Researcher: The target is the FeoA family protein from Thermococcaceae, and the binder is a nanobody; each chain is numbered sequentially.
Target sequence: MERLREALPLSKAREGILRIVHIAQEDVRTLRKLVSMGIMPGRRVEVLHRFPSYVIRVGNTTVALGEEVAGKIYVAAAKGEEET
Starting nanobody, the first parent sequence: QVQLVESGGGSVQAGGSLRLSCAASGNTLSTRAVGWFRQAPGKEREGVAALFSALGSTYYADSVKGRFTVSLDNAKNTVYLQMNSLKPEDTALYYCAASRLWSYGNQLSPSQYDYWGQGTQVTVSA

Structure prediction before any mutation:
Amino acid sequence: MERLREALPLSKAREGILRIVHIAQEDVRTLRKLVSMGIMPGRRVEVLHRFPSYVIRVGNTTVALGEEVAGKIYVAAAKGEEET
Amino acid sequence: QVQLVESGGGSVQAGGSLRLSCAASGNTLSTRAVGWFRQAPGKEREGVAALFSALGSTYYADSVKGRFTVSLDNAKNTVYLQMNSLKPEDTALYYCAASRLWSYGNQLSPSQYDYWGQGTQVTVSA
């Protein structure tokens, strides 16, 4: 609904807990790798570090992402939608 | 940008089969949701079948389950809809569609899709 207007690339998100709303990855091998790690629309993600690479946590998995990959994962604030 | 061209429509008697094709250019379909939709005169466009090839996921409307099969040929960047046991109520203009982004939601909803073909007519006579 308002997801596109309120979503920003993971590469521009601040540290904290967010929700993945869209993925714009067009490389099949990269997309499948992300999915195998639980990175998909609707999932909660915690941004731990942003430099020199983006370190995120999804469930029990911690992943380091390069800027191009992180720039194709769109996130929005998780507050008010789901409690853990 | 993705351009989609459907083909394979035609007229068939009830109980018959048709295979629709949708050739895509511009970008690969393998990382997108791809769907088939149909619209009969005076009715709203409805989702028929969809797939997301990278995940191996397929979705079907209840009215076509067991009769229709959606598939993707990655090498030809072409999605197919195999329609078996056709009924007169399957008569419609059939559209191929692809999403720009992978988003959360109902993959049989037209609102999830950004690129549309011009449609191919399927007519099933009693």
The structures and the binding effects here are all computed, not measured, and may be mistaken. What does p.Ser53Arg + p.Leu101Ile do, with one edit in CDR2 and one in CDR3?

Modeller: Predicted affinity decreases, so the parent sequence stays. In it, the binder's Leu101 packs against the target's His22 and Ala24, while Ser53 only grazes the target's Arg32. The mutant's pose is too uncertain to show new contacts. Arginine at 53 may put like charges near each other, but the two edits can't be separated.

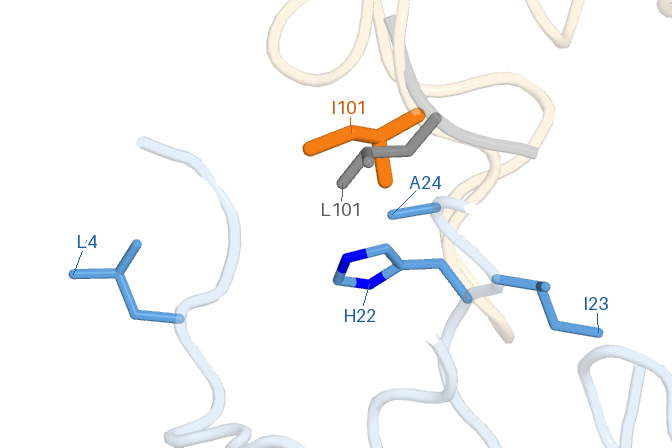
Close-up of p.Leu101Ile, with the old side chain in gray, the new one in orange and the target's residues, including His22 and Ala24, in blue. Here and below, any dashes link polar atoms that lie close in one sampled model; the text follows the consensus of the predictions, so the two can differ.

Researcher: And p.Leu101Lys alone, which puts a positive charge at that CDR3 position?

Modeller: Predicted affinity decreases, and the edit is dropped. Leucine's packing on the target's His22 and Ala24 is not replaced by anything the model places reliably. A likely reason is that a charged side chain is a poor partner for a surface that includes the apolar Ala24.

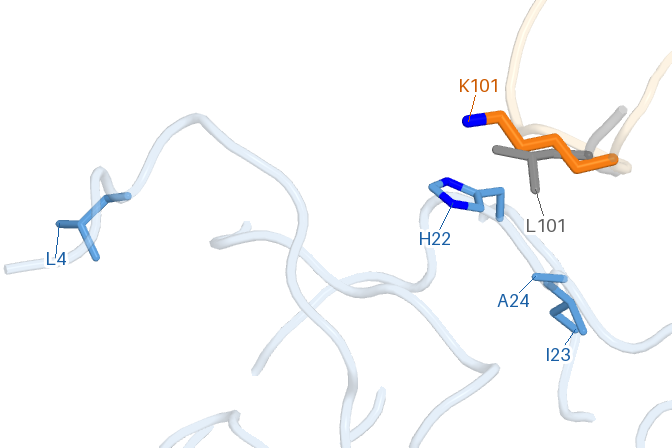
Close-up of p.Leu101Lys beside the target's Leu4, His22, Ile23 and Ala24.

Researcher: Next door in CDR3, what about p.Trp102Leu, a smaller side chain that is still apolar?

Modeller: This mutant has lower predicted affinity, so Trp102 is kept. In the parent sequence it packs across the target's Ile23, Leu31, Val35, Met40 and Pro41, and its backbone hydrogen-bonds with the backbone of Ile23. The leucine version has no dependable pose. Leucine is probably too small to cover so broad an apolar patch.

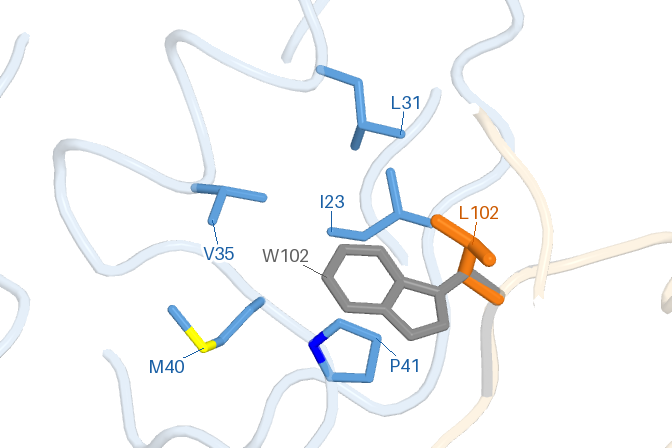
Close-up of p.Trp102Leu with the target's Ile23, Leu31, Val35, Met40 and Pro41.

Researcher: In CDR2, p.Phe52Tyr keeps the ring and adds a hydroxyl. How does it fare?

Modeller: Predicted affinity decreases; phenylalanine remains. Phe52 packs on the target's Leu31, and the model can't settle where tyrosine would go. The added polar group may be unwelcome beside leucine.

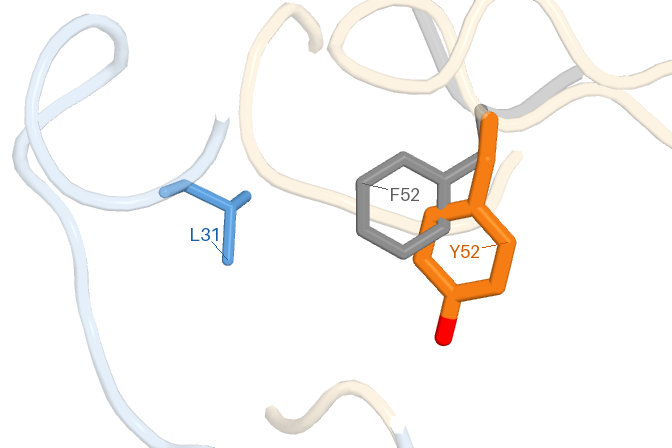
Close-up of p.Phe52Tyr and the target's Leu31.

Researcher: What happens with p.Thr28Val + p.Leu55Val, in CDR1 and CDR2?

Modeller: Predicted affinity is essentially unchanged, and the parent sequence is retained. Val55 still packs on the target's Val35, as Leu55 does. Val28 loses only a faint contact between Thr28 and the target's Glu26. Position 55 apparently tolerates a somewhat smaller apolar side chain, though the paired edit could mask a small effect.

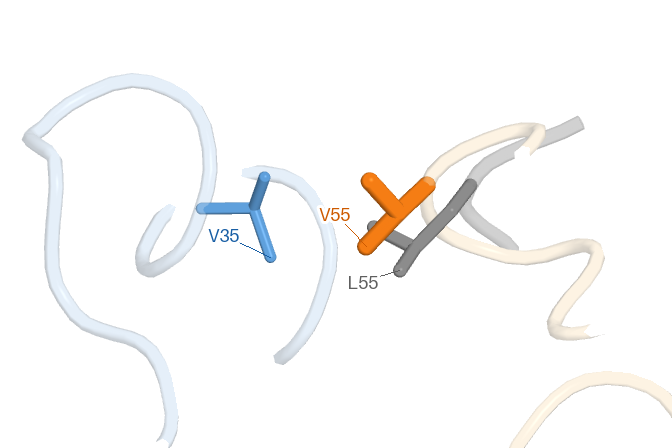
Close-up of p.Leu55Val and the target's Val35.

Researcher: Now p.Thr28Ser + p.Leu101Tyr, returning to CDR3 with an aromatic side chain?

Modeller: Predicted affinity increases, and both edits carry forward into a new parent sequence. Tyr101 packs on the target's His22 and Ala24, just as Leu101 did. Ser28 has no steady contact, and Ser103 loses its hydrogen bond to His22. An aromatic ring may suit the histidine better, but the contact list doesn't show a clear gain, and the edits aren't tested apart.

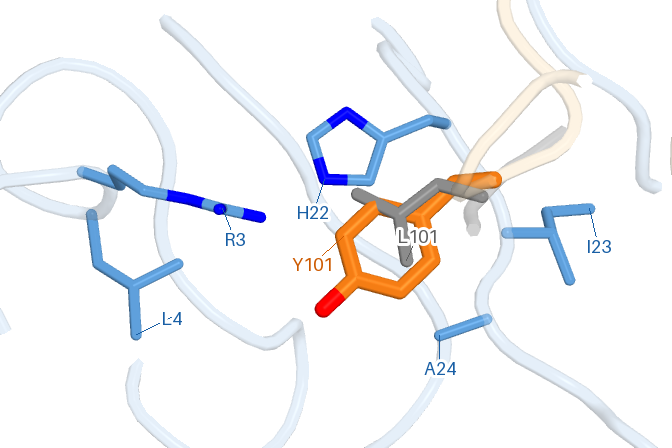
Close-up of p.Leu101Tyr with the target's Arg3, Leu4, His22, Ile23 and Ala24.

Researcher: With those two in place, what does p.Thr31Arg do in CDR1, near an acidic target residue?

Modeller: Predicted affinity decreases sharply, so threonine stays. Thr31 hydrogen-bonds to the target's Glu26 and packs on Glu26, Val28 and Leu31. No trustworthy placement emerges for arginine. Its charge could in principle attract Glu26, so its much greater size is the likelier problem.

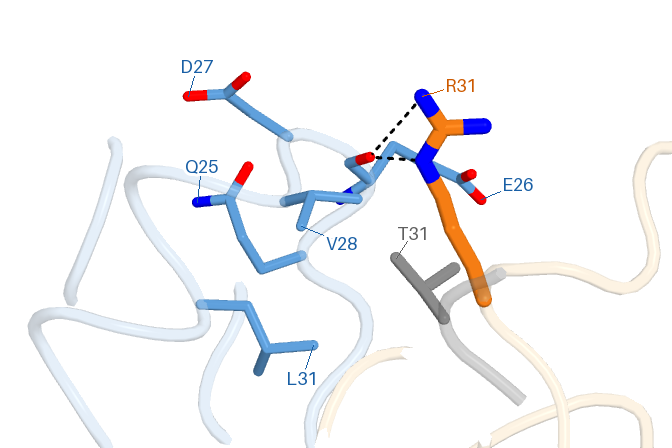
Close-up of p.Thr31Arg with the target's Gln25, Glu26, Asp27, Val28 and Leu31.

Researcher: Back at position 52, what about p.Phe52Asn, which is small and polar?

Modeller: The mutant loses predicted affinity and is set aside. Phenylalanine's packing on the target's Leu31 gives way to an unresolved pose. As with tyrosine here, added polarity seems a poor match for leucine.

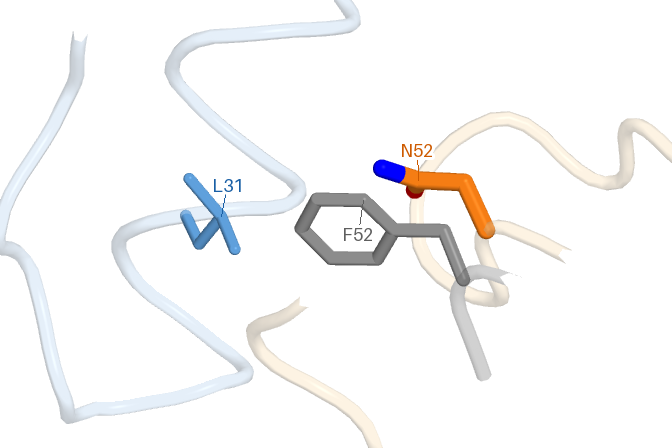
Close-up of p.Phe52Asn and the target's Leu31.

Researcher: And p.Phe52Ile, which is apolar but has no ring?

Modeller: Here predicted affinity increases, and isoleucine joins the parent sequence. Ile52 itself makes no steady contact, so the direct packing on the target's Leu31 is gone. Elsewhere, Thr31 now hydrogen-bonds to the backbone of the target's Gln25, and Ala54 packs on Val28, while Trp102 loses its packing on Ile23. An apolar side chain fits the trend at 52, but these mixed changes don't fully explain the gain.

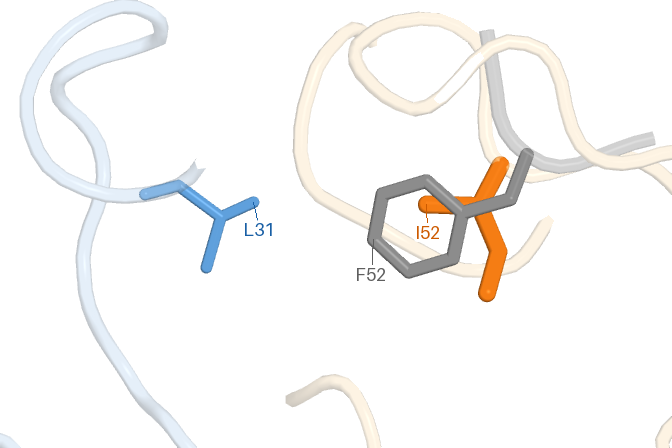
Close-up of p.Phe52Ile and the target's Leu31.

Researcher: Does p.Thr31Ser, which keeps the hydroxyl but removes a methyl group, change much?

Modeller: Yes, there is a large decrease in predicted affinity, and Thr31 remains. In the current parent sequence it bonds to the backbone of the target's Gln25 and packs on Glu26, Val28 and Leu31. Serine's position is unclear. The hydroxyl alone is apparently not enough; the missing methyl probably matters for packing.

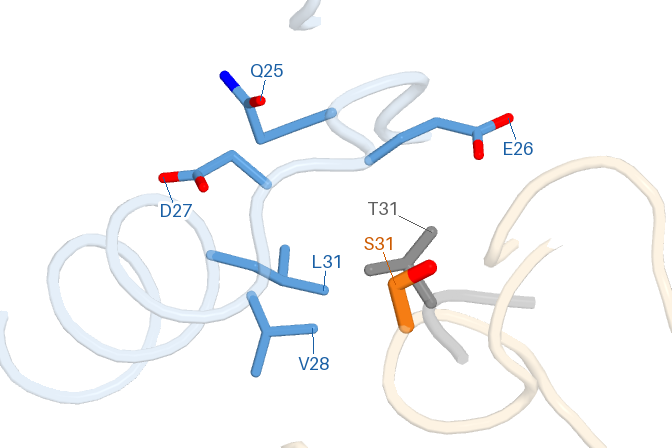
Close-up of p.Thr31Ser with the target's Gln25, Glu26, Asp27, Val28 and Leu31.

Researcher: What about p.Gln107Lys + p.Gln112Asp, two charge-changing edits further along CDR3?

Modeller: Predicted affinity increases, and the pair enters the parent sequence together. Neither position has a steady target contact before or after. Other contacts shift: Asn27 packs on the target's Glu26, Thr31 bonds to Glu26 instead of the Gln25 backbone, and Ala54 packs on Leu31 rather than Val28, losing a backbone hydrogen bond to the target's Arg32. These contacts don't explain the gain, nor show which edit matters.

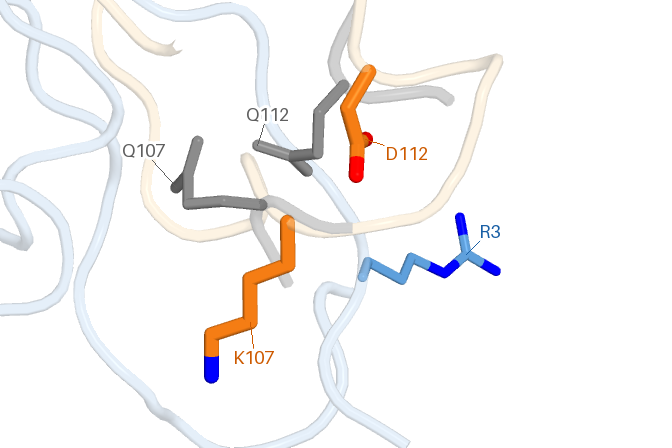
Close-up of p.Gln107Lys + p.Gln112Asp with the target's Arg3.

Researcher: Next, p.Ala54Ser + p.Tyr101Phe: one hydroxyl added in CDR2, one removed in CDR3?

Modeller: Predicted affinity decreases strongly, leaving the parent sequence as it was. There, Ala54 packs on the target's Leu31 and Tyr101 on His22 and Ala24; neither replacement is placed with confidence. Serine's polarity may not suit Leu31, but the loss can't be divided between the edits.

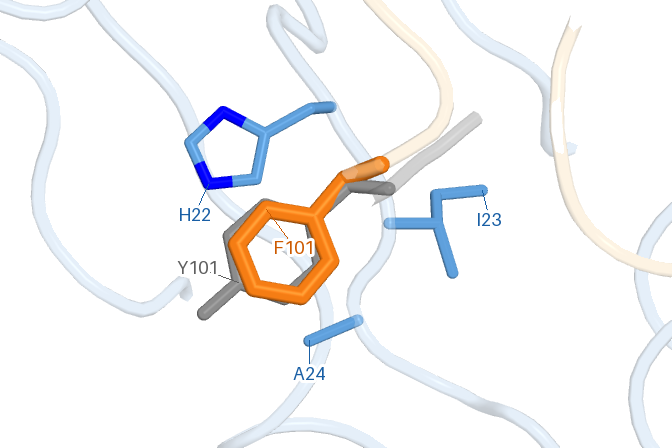
Close-up of p.Tyr101Phe with the target's His22, Ile23 and Ala24.

Researcher: How about p.Ser28Gly + p.Tyr104Lys, in CDR1 and CDR3?

Modeller: The predicted affinity falls by a large margin, and neither edit is kept. Tyr104 packs on the target's Pro41 and Gly42 and pairs with Val21 through a backbone hydrogen bond. Lys104 keeps only the Pro41 packing. Gly28 loses a faint touch on Glu26 and Val28, and Thr31's bond to Glu26 also disappears. New packing by Trp102 on Ile23 and Ser103 on His22 doesn't compensate. Losing the aromatic ring at 104 is a plausible cause, though not an isolated one.

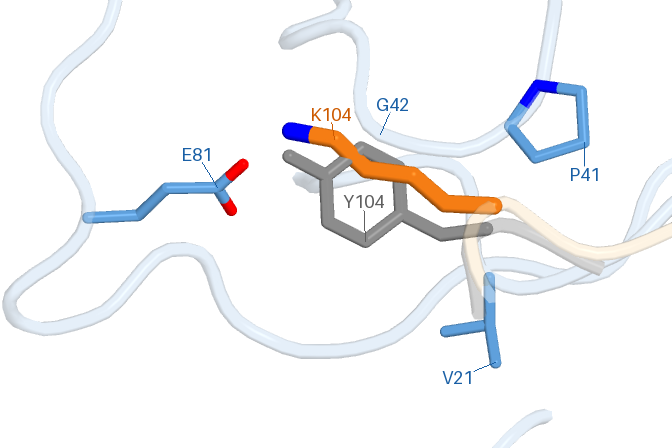
Close-up of p.Tyr104Lys with the target's Val21, Pro41, Gly42 and Glu81.

Researcher: What does p.Arg32Tyr + p.Tyr101Phe do, with the first edit in CDR1?

Modeller: It brings a large drop in predicted affinity, so Arg32 and Tyr101 both stay. The binder's Arg32 forms a salt bridge with the target's Glu26, which an uncharged tyrosine cannot make. That is a reasonable explanation, but Tyr101 changes too, and the mutant's pose is uncertain.

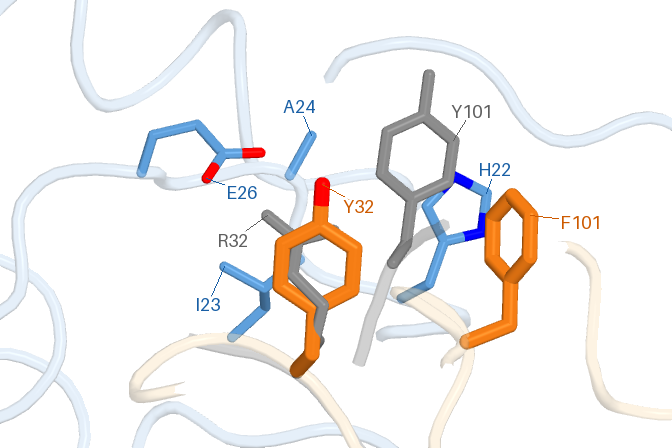
Close-up of p.Arg32Tyr + p.Tyr101Phe, laid onto the earlier design's pose, with the target's His22, Ile23, Ala24 and Glu26.

Researcher: And p.Arg32Asn + p.Tyr101Leu, a smaller polar residue with a return to leucine?

Modeller: Again predicted affinity decreases greatly, and the parent sequence holds. Asparagine is polar but uncharged, so it can't restore the salt bridge to the target's Glu26. Leucine also removes the ring that packs on His22 and Ala24. Either edit could contribute, and no reliable pose helps to decide.

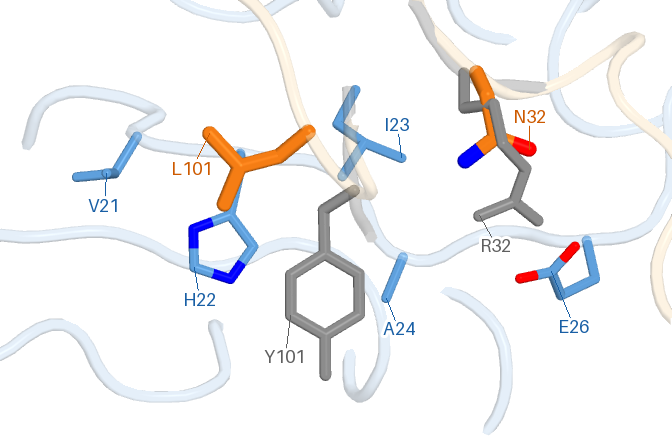
Close-up of p.Arg32Asn + p.Tyr101Leu, laid onto the earlier design's pose, with the target's Val21, His22, Ile23, Ala24 and Glu26.

Researcher: Within CDR3, what about p.Tyr101Phe + p.Tyr104Leu?

Modeller: Predicted affinity is much decreased, and both tyrosines remain. Phe101 still packs on the target's His22 and Ala24. Leu104 keeps Gly42 but loses Pro41 and the backbone hydrogen bond with Val21. The visible losses therefore sit at 104, where leucine lacks tyrosine's ring, though a cost from Phe101 isn't excluded.

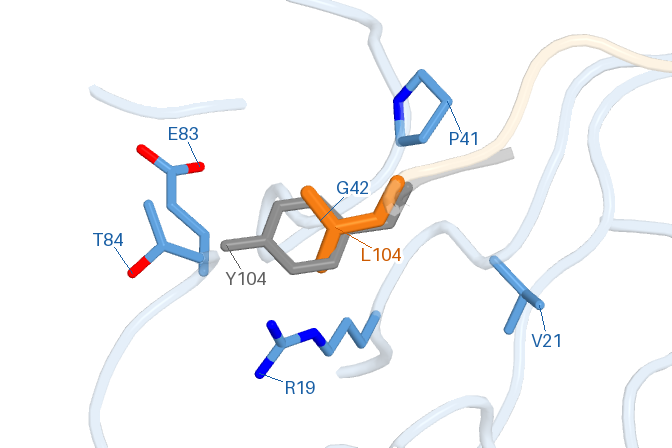
Close-up of p.Tyr104Leu with the target's Arg19, Val21, Pro41, Gly42, Glu83 and Thr84.

Researcher: And p.Tyr101Lys + p.Ser103Glu, which brings in two opposite charges?

Modeller: Predicted affinity decreases by a large amount, and the edits are rejected. Tyr101 packs on the target's His22 and Ala24, while Ser103 lightly touches Val21, His22 and Pro41. The new side chains have no settled positions. Charges probably suit this largely apolar patch badly, but the two effects are entangled.

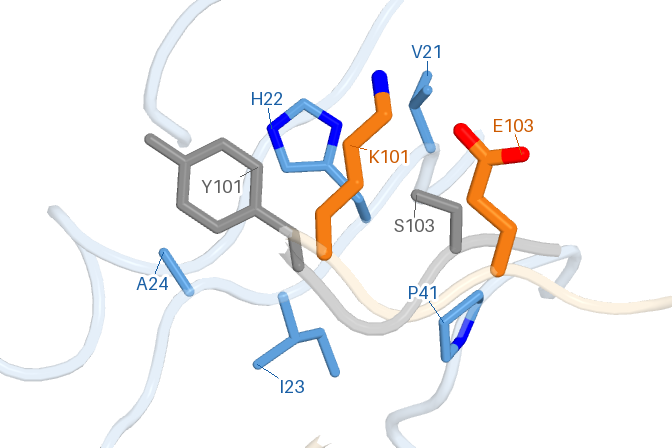
Close-up of p.Tyr101Lys + p.Ser103Glu, laid onto the earlier design's pose, with the target's Val21, His22, Ile23, Ala24 and Pro41.

Researcher: Which sequence stands as the overall best?

Modeller: It is the parent sequence carrying p.Thr28Ser + p.Phe52Ile + p.Leu101Tyr + p.Gln107Lys + p.Gln112Asp, with predicted affinity far above the starting nanobody's.
Final sequence: QVQLVESGGGSVQAGGSLRLSCAASGNSLSTRAVGWFRQAPGKEREGVAALISALGSTYYADSVKGRFTVSLDNAKNTVYLQMNSLKPEDTALYYCAASRYWSYGNKLSPSDYDYWGQGTQVTVSA

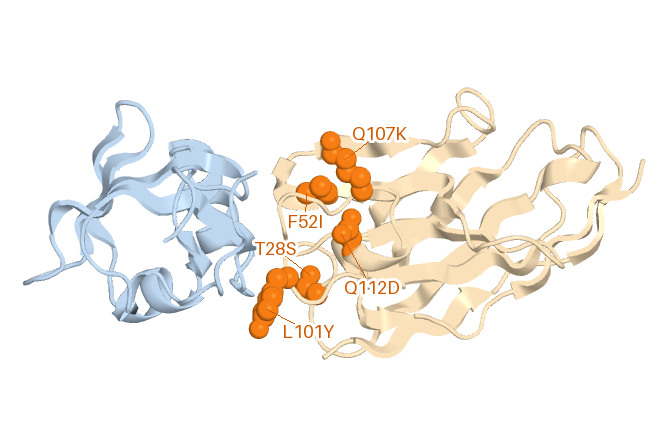
The whole final complex, with the target in pale blue, the binder in pale orange and the side chains that differ from the start as orange spheres.

Researcher: So what does this target want from a binder?

Modeller: The predictions favor a broad aromatic side chain at 102, over the target's Leu31, Val35, Met40 and Pro41. They also favor tyrosine at 104, against Pro41 and Gly42, although both replacements there come with other edits. At 101, tyrosine looks best beside His22 and Ala24; lysine does poorly alone, while the case against phenylalanine is only from combinations.

In CDR1, threonine at 31 is the clearest requirement: both larger arginine and smaller serine are predicted to cost a lot. Arginine at 32 is favored opposite the acidic Glu26, with the caveat that position 101 changes in both tests.

In CDR2, position 52 favors apolar isoleucine over polar tyrosine or asparagine. Position 55 seems to accept leucine or valine, and small, apolar alanine at 54 is the safer choice, though serine there is never tested alone. The gain with lysine at 107 and aspartate at 112 is worth keeping as a pair, but its cause remains open. Above all, avoid placing charge or extra polarity against the apolar patch, and avoid trimming the side chains that cover it.